The starting design is a 125-residue nanobody modelled against a CxxC motif-containing protein from Alkalibacter.

Target: MGEIKKYTCVVCPKGCSLLVEKTKDEIIVTGQKCPRGVVYGKTEMTDPRRVITSTVAVAGGKEPITSVKTTAGVPKAQIFDVMSTINSVHLKSPCKRGDVIIKNINGTGADLVVTRSC

Starting design: QVQLVESGGGSVQAGGSLRLSCAASGSLIYIGNMGWFRQAPGKEREGVAALDVFDGSTYYADSVKGRFTVSLDNAKNTVYLQMNSLKPEDTALYYCAAADFLGEPGLDEIDFQYWGQGTQVTVSA

Structure prediction before any mutation:
């Protein structure tokens, strides 16, 4: 069974239009202008992932929130569960850019880190 | 899922050279950047050099430009850091790191997911 999908590659500024065909034995990506597009296309067809950026509450700082991100893509199917975990985070000032808030968040292999010192 | 093992650290006099190696193993298909960070005693860990594994683009801290070269041997899944004209200020614990292909390329440690244990480099005056 050949399944064909189109994706816009977002991993480089060129924004390639990818054509991805999944057959029984393989996944074929065309339209890419660099090898990174092949990995992106295969991943989108099989196990789409997203880097999550968000904010969390901060006590005792100049501002009541700071920004956070995951260090890697998390499975798209887990985004709501990961966001639920992020929404429960309360930090105390001071916090430093790069601080790991949660290691291996929700078992995804990605860490949640501070992106703005507070 | 990704393991990084550094080697090649040691002691050298100022002006000397060292070559660090970082062997990568495991599920490497999602890795987009590999690089080197260092942490000197009492200082924050800082990015030193990194390489985009897809197009070969390189990134260097200003303090090491012209002296250090990062390179990749795809056949061995090994990234190297050639360090020439070493200075006592280069003394630090050097870490290999690998970043997810979705992360921004460069030297920002918030984009690096996997880390080695570090190898010590000591440069005496």
């Amino acid at each position: 069974m050949g399944e064909i999908k189109k994706y816009t590659c977002v991993v480089c500024p060129k924004g390639c239009s990818l054509l991805v065909e999944k057959t029984k034995d393989e996944i074929i990506v065309t339209g890419q202008k660099c090898p990174r597009g092949v990995v992106y296309g295969k991943t989108e067809m099989t196990d789409p992932r997203r880097v999550i950026t968000s904010t969390v509450a901060v006590a005792g700082g100049k501002e009541p929130i700071t920004s956070v991100k995951t260090t890697a893509g998390v499975p798209k199917a887990q985004i709501f569960d990961v966001m639920s975990t992020i929404n429960s985070v309360h930090l105390k000032s001071p916090c430093k850019r790069g601080d790991v808030i949660i290691k291996n968040i929700n078992g995804t292999g990605a860490d949640l880190v501070v992106t703005r010192s507070c | 899922q990704v393991q990084l093992v550094e080697s090649g650290g040691g002691s050298v006099q100022a002006g000397g050279s060292l070559r660090l190696s970082c062997a990568a193993s495991g599920s490497l298909i999602y890795i987009g950047n590999m690089g080197w960070f260092r942490q000197a005693p009492g200082k924050e860990r800082e990015g030193v050099a990194a390489l985009d594994v897809f197009d070969g683009s390189t990134y260097y801290a200003d303090s090491v430009k012209g002296r250090f070269t990062v390179s990749l041997d795809n056949a061995k899944n090994t990234v190297y850091l050639q360090m020439n004209s070493l200075k006592p200020e280069d003394t630090a614990l050097y870490y290999c790191a690998a970043a997810d292909f979705l992360g921004e390329p460069g030297l920002d440690e918030i984009d690096f997911q996997y880390w080695g244990q570090g190898t010590q480099v000591t440069v005496s005056a």

Numbering runs sequentially along each chain, not by an antibody scheme. The binder's CDR3 supplies most of the interface, reaching from the target's helix at Val39 to its strands at Lys69 and Val113. CDR1 and CDR2 also meet that helix, where binder Asp52 forms a salt bridge with target Arg36. All structures and binding changes here are computed predictions, not measurements.

## Trial 1: Leu102Ile

Problem: Binder Leu102, in CDR3, rests against target Arg49 and Val51. Is there any binding benefit from Leu102Ile?

Solution: None; it is a large predicted liability, with no reliable pose. Isoleucine is equally large but branches nearer the backbone, so shape probably matters here.

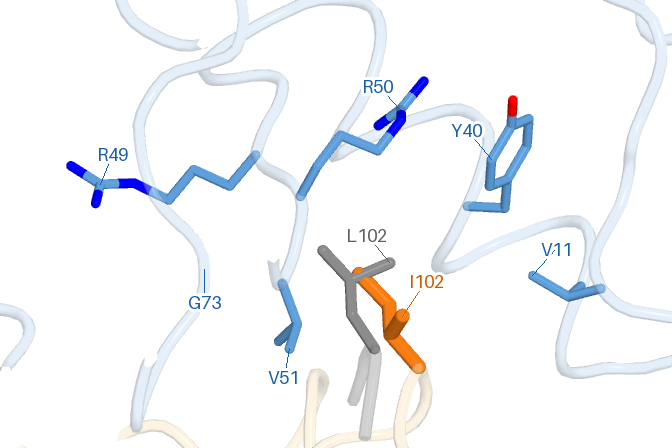
Leu102Ile near target Arg49 and Val51, with the old side chain gray, the new one orange and target residues blue. In every panel, a dashed line is a polar contact in that particular model; the description keeps to bonds found in a majority of the models.

## Trial 2: Phe54Asn + Asp100Met

Problem: Binder Phe54, in CDR2, covers target Pro35, Arg36 and Val39. CDR3's Asp100 touches target Ala72 and hydrogen-bonds to the Gly73 backbone. Is the effect of Phe54Asn + Asp100Met on affinity positive, negative, or null?

Solution: Strongly negative in the prediction, with no trustworthy placement. Losing the aromatic surface, the hydrogen-bonding carboxylate or both could be responsible.

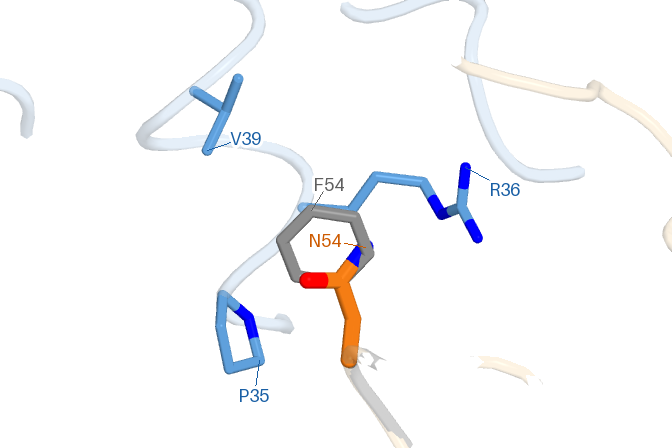
Phe54Asn, laid onto the earlier pose, beside target Pro35, Arg36 and Val39.

## Trial 3: Asp100Gly

Problem: Binder Asp100, the partner of target Ala72 and Gly73, now changes alone. State whether Asp100Gly is favourable or unfavourable for binding.

Solution: Predicted to be very unfavourable. The pose becomes uncertain, perhaps because glycine removes a polar anchor and loosens CDR3.

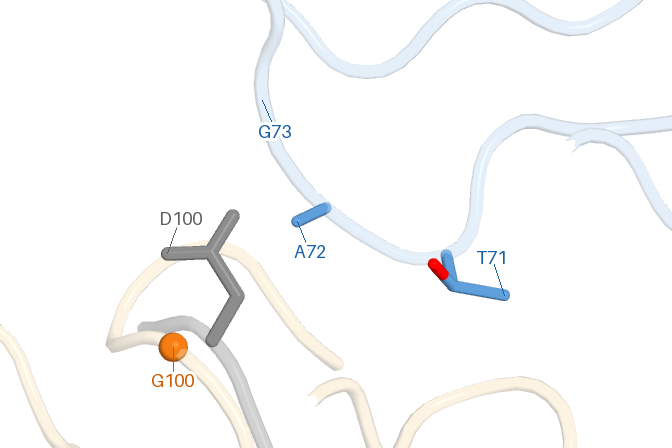
Asp100Gly beside target Thr71, Ala72 and Gly73.

## Trial 4: Gly32Tyr

Problem: The backbone of binder Gly32, in CDR1, hydrogen-bonds to target Arg36. Does Gly32Tyr bring any binding benefit?

Solution: None; predicted binding is far worse, and no convincing complex forms. A bulky ring may crowd the backbone's approach to the arginine.

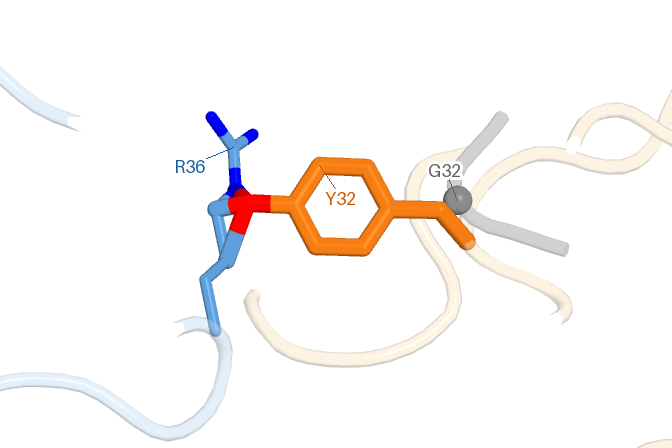
Gly32Tyr beside target Arg36.

## Trial 5: Ile29Asn + Phe54Asn

Problem: Binder Ile29, in CDR1, grazes target Val39, on the helix that binder Phe54 covers. Is the effect of Ile29Asn + Phe54Asn positive, negative, or null?

Solution: Sharply negative for modelled affinity, with no dependable pose. Both trials containing Phe54Asn fare badly, which casts suspicion on losing the ring, though neither isolates it.

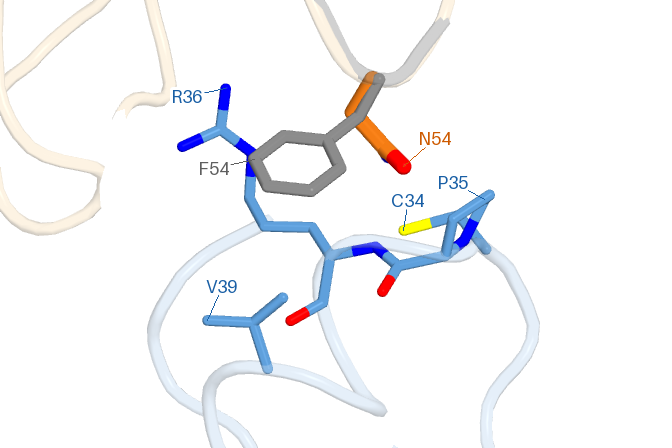
Phe54Asn, superimposed on the earlier pose, near target Pro35, Arg36 and Val39.

## Trial 6: Asp111Asn

Problem: Binder Asp111, in CDR3, forms a salt bridge with target Lys69. State whether Asp111Asn is favourable or unfavourable.

Solution: Favourable for predicted binding, and this variant becomes the current lead. Asn111 hydrogen-bonds to the same lysine. A neutral amide may keep the contact while costing less to withdraw from water.

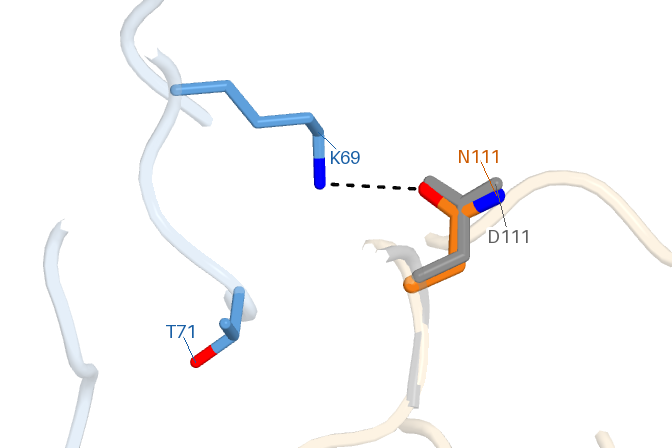
Asp111Asn beside target Lys69 and Thr71.

## Trial 7: Phe54Gly + Leu102Val

Problem: Binder Phe54 lies on the target's helix, and binder Leu102 against target Arg49 and Val51. Is there any benefit from Phe54Gly + Leu102Val?

Solution: None; computed binding falls far below the current lead's. No clear pose emerges. Two hydrophobic contacts presumably shrink together, so their shares cannot be separated.

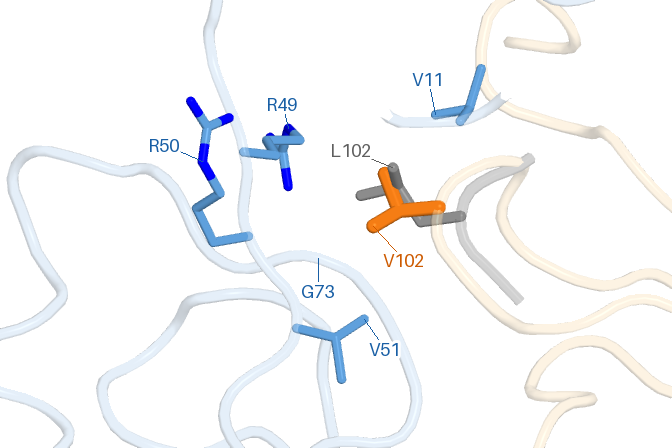
Leu102Val near target Val11, Arg49 and Val51.

## Trial 8: Phe101Lys

Problem: Binder Phe101, in CDR3, nestles among target Val11, Val39, Tyr40 and Thr43, its backbone hydrogen-bonded to Arg36. Is the effect of Phe101Lys positive, negative, or null?

Solution: Strongly negative for predicted affinity. The binder cannot be placed reliably, probably because a flexible, charged chain is a poor substitute for a ring on this largely nonpolar patch.

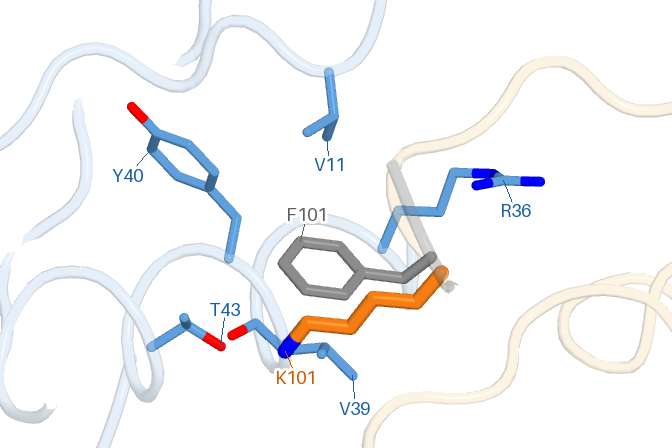
Phe101Lys, laid onto the earlier pose, among target Val11, Val39, Tyr40 and Thr43.

## Trial 9: Leu102Ile

Problem: Binder Leu102 sits by target Arg49 and Val51. State whether Leu102Ile is favourable or unfavourable now that the current lead carries Asn111.

Solution: Again very unfavourable in the prediction, with the pose unresolved. The apparent need for leucine's shape holds in both backgrounds.

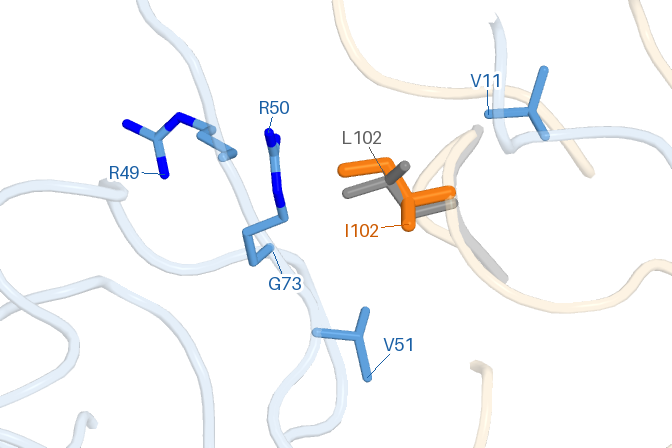
Leu102Ile beside target Arg49, Arg50 and Val51.

## Trial 10: Leu107Pro + Phe112Tyr

Problem: In the binder's CDR3, Leu107 has no lasting target contact and Phe112 only brushes target Thr71. Does Leu107Pro + Phe112Tyr offer any binding benefit?

Solution: Yes, a predicted benefit, and both replacements join the current lead. Pro107 and Tyr112 engage the target as little as their predecessors, so contacts do not explain the gain. Proline might steady the loop, but neither replacement is tested alone.

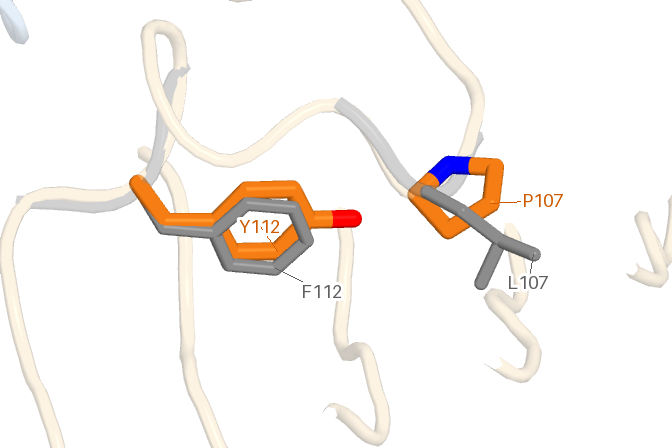
Leu107Pro + Phe112Tyr, with no target residue close enough to draw.

## Trial 11: Tyr30Pro

Problem: Binder Tyr30, in CDR1, touches target Val39 in the current lead. Is the effect of Tyr30Pro positive, negative, or null?

Solution: About null for predicted affinity, so Tyr30 stays. Pro30 keeps the contact, and binder Ile29 gains one with target Arg49. The aromatic ring seems dispensable.

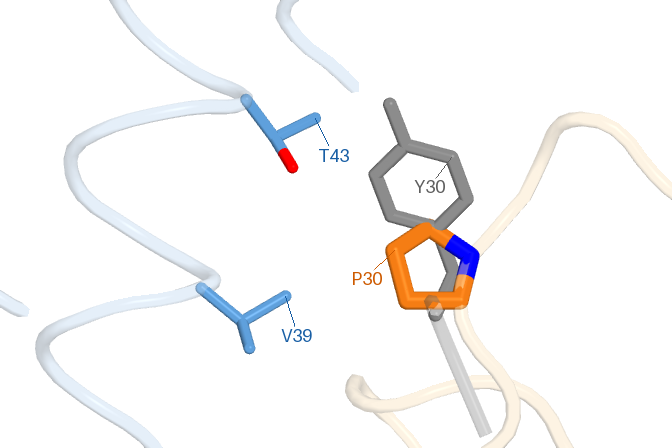
Tyr30Pro near target Val39 and Thr43.

## Trial 12: Leu102Phe

Problem: Binder Leu102 now contacts target Arg49, Arg50 and Val51. State whether Leu102Phe is favourable or unfavourable.

Solution: Highly unfavourable for modelled binding, leaving no credible pose. Since isoleucine also fares badly, this site appears to demand a particular fit beyond hydrophobicity.

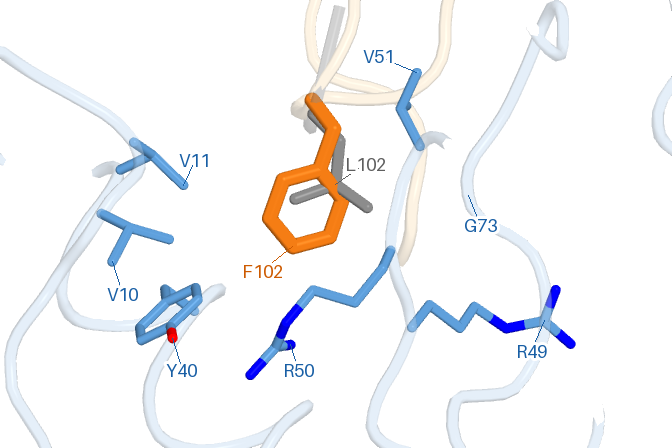
Leu102Phe among target Val11, Tyr40, Arg49, Arg50 and Val51.

## Trial 13: Asp108Glu

Problem: Binder Asp108, in CDR3, forms a salt bridge with target Arg97. Is there any binding benefit from Asp108Glu?

Solution: None; it is a large predicted liability. The bridge survives, but binder Ile110 loses its packing against target Lys69 and Arg97, and binder Tyr30 shifts from target Val39 to Thr43. The extra methylene may nudge the binder out of position.

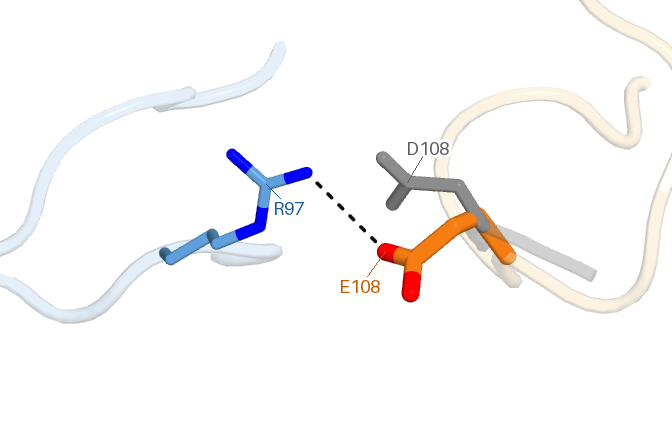
Asp108Glu beside target Arg97.

## Trial 14: Ile29Glu + Ile110Val

Problem: Binder Ile29 skims target Val39. CDR3's Ile110 lies against target Lys69, Arg97, Val113 and Thr115, with a backbone hydrogen bond to that lysine. Is the effect of Ile29Glu + Ile110Val positive, negative, or null?

Solution: Positive for predicted affinity, and both enter the current lead. Val110 keeps all those contacts, Glu29 has no persistent partner, and binder Glu109 now meets target Gly98. The smaller valine may let the loop settle closer, though either replacement could be responsible.

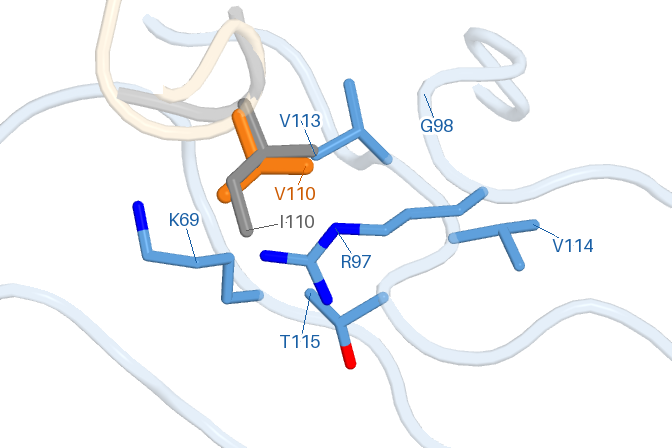
Ile110Val among target Lys69, Arg97, Gly98, Val113 and Thr115.

## Trial 15: Phe54Leu + Tyr112Lys

Problem: Binder Phe54 covers target Pro35, Arg36 and Val39, while binder Tyr112 just reaches target Thr71. State whether Phe54Leu + Tyr112Lys is favourable or unfavourable.

Solution: Very unfavourable for computed binding. Leu54 keeps target Arg36 and Val39 but loses Pro35, while Lys112 still grazes the threonine. Reduced helix coverage is a plausible cause, although the new charge may contribute.

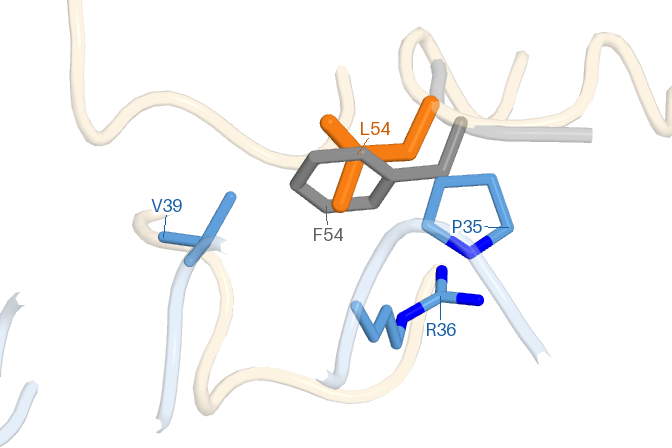
Phe54Leu beside target Pro35, Arg36 and Val39.

## The resulting design

The best design carries Ile29Glu + Leu107Pro + Ile110Val + Asp111Asn + Phe112Tyr. It is predicted to bind far better than the start, with moderate confidence in its interface.

Final design: QVQLVESGGGSVQAGGSLRLSCAASGSLEYIGNMGWFRQAPGKEREGVAALDVFDGSTYYADSVKGRFTVSLDNAKNTVYLQMNSLKPEDTALYYCAAADFLGEPGPDEVNYQYWGQGTQVTVSA

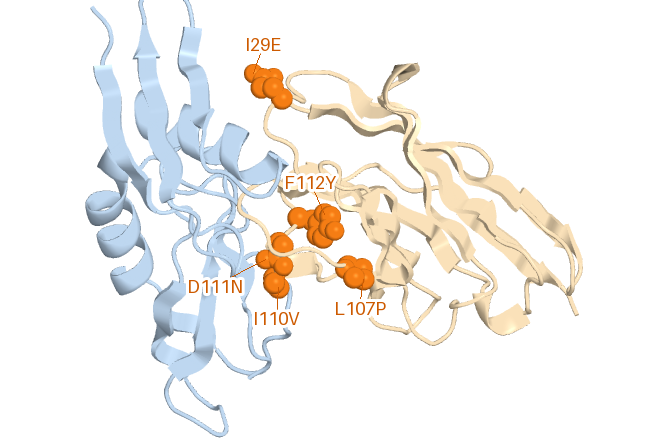
The final complex, with the target pale blue, the binder pale orange and the replaced side chains as orange spheres.

The predictions favour a binder with aromatic Phe101 on the target's nonpolar helix face, leucine specifically at 102 against target Arg49 and Val51, and probably a ring at 54, although that position never changes alone. They favour short acids at binder positions 100 and 108, facing target Gly73 and Arg97, and glycine at 32 beside target Arg36. Near target Lys69, neutral Asn111 is preferred to aspartate, and compact Val110 fits well.

The predicted gains come with modest changes in the later part of CDR3 that leave these anchors intact. The things to avoid are bulk at binder position 32, a charged chain at 101, reshaping 102, stripping the side chain from 100 and lengthening the acid at 108.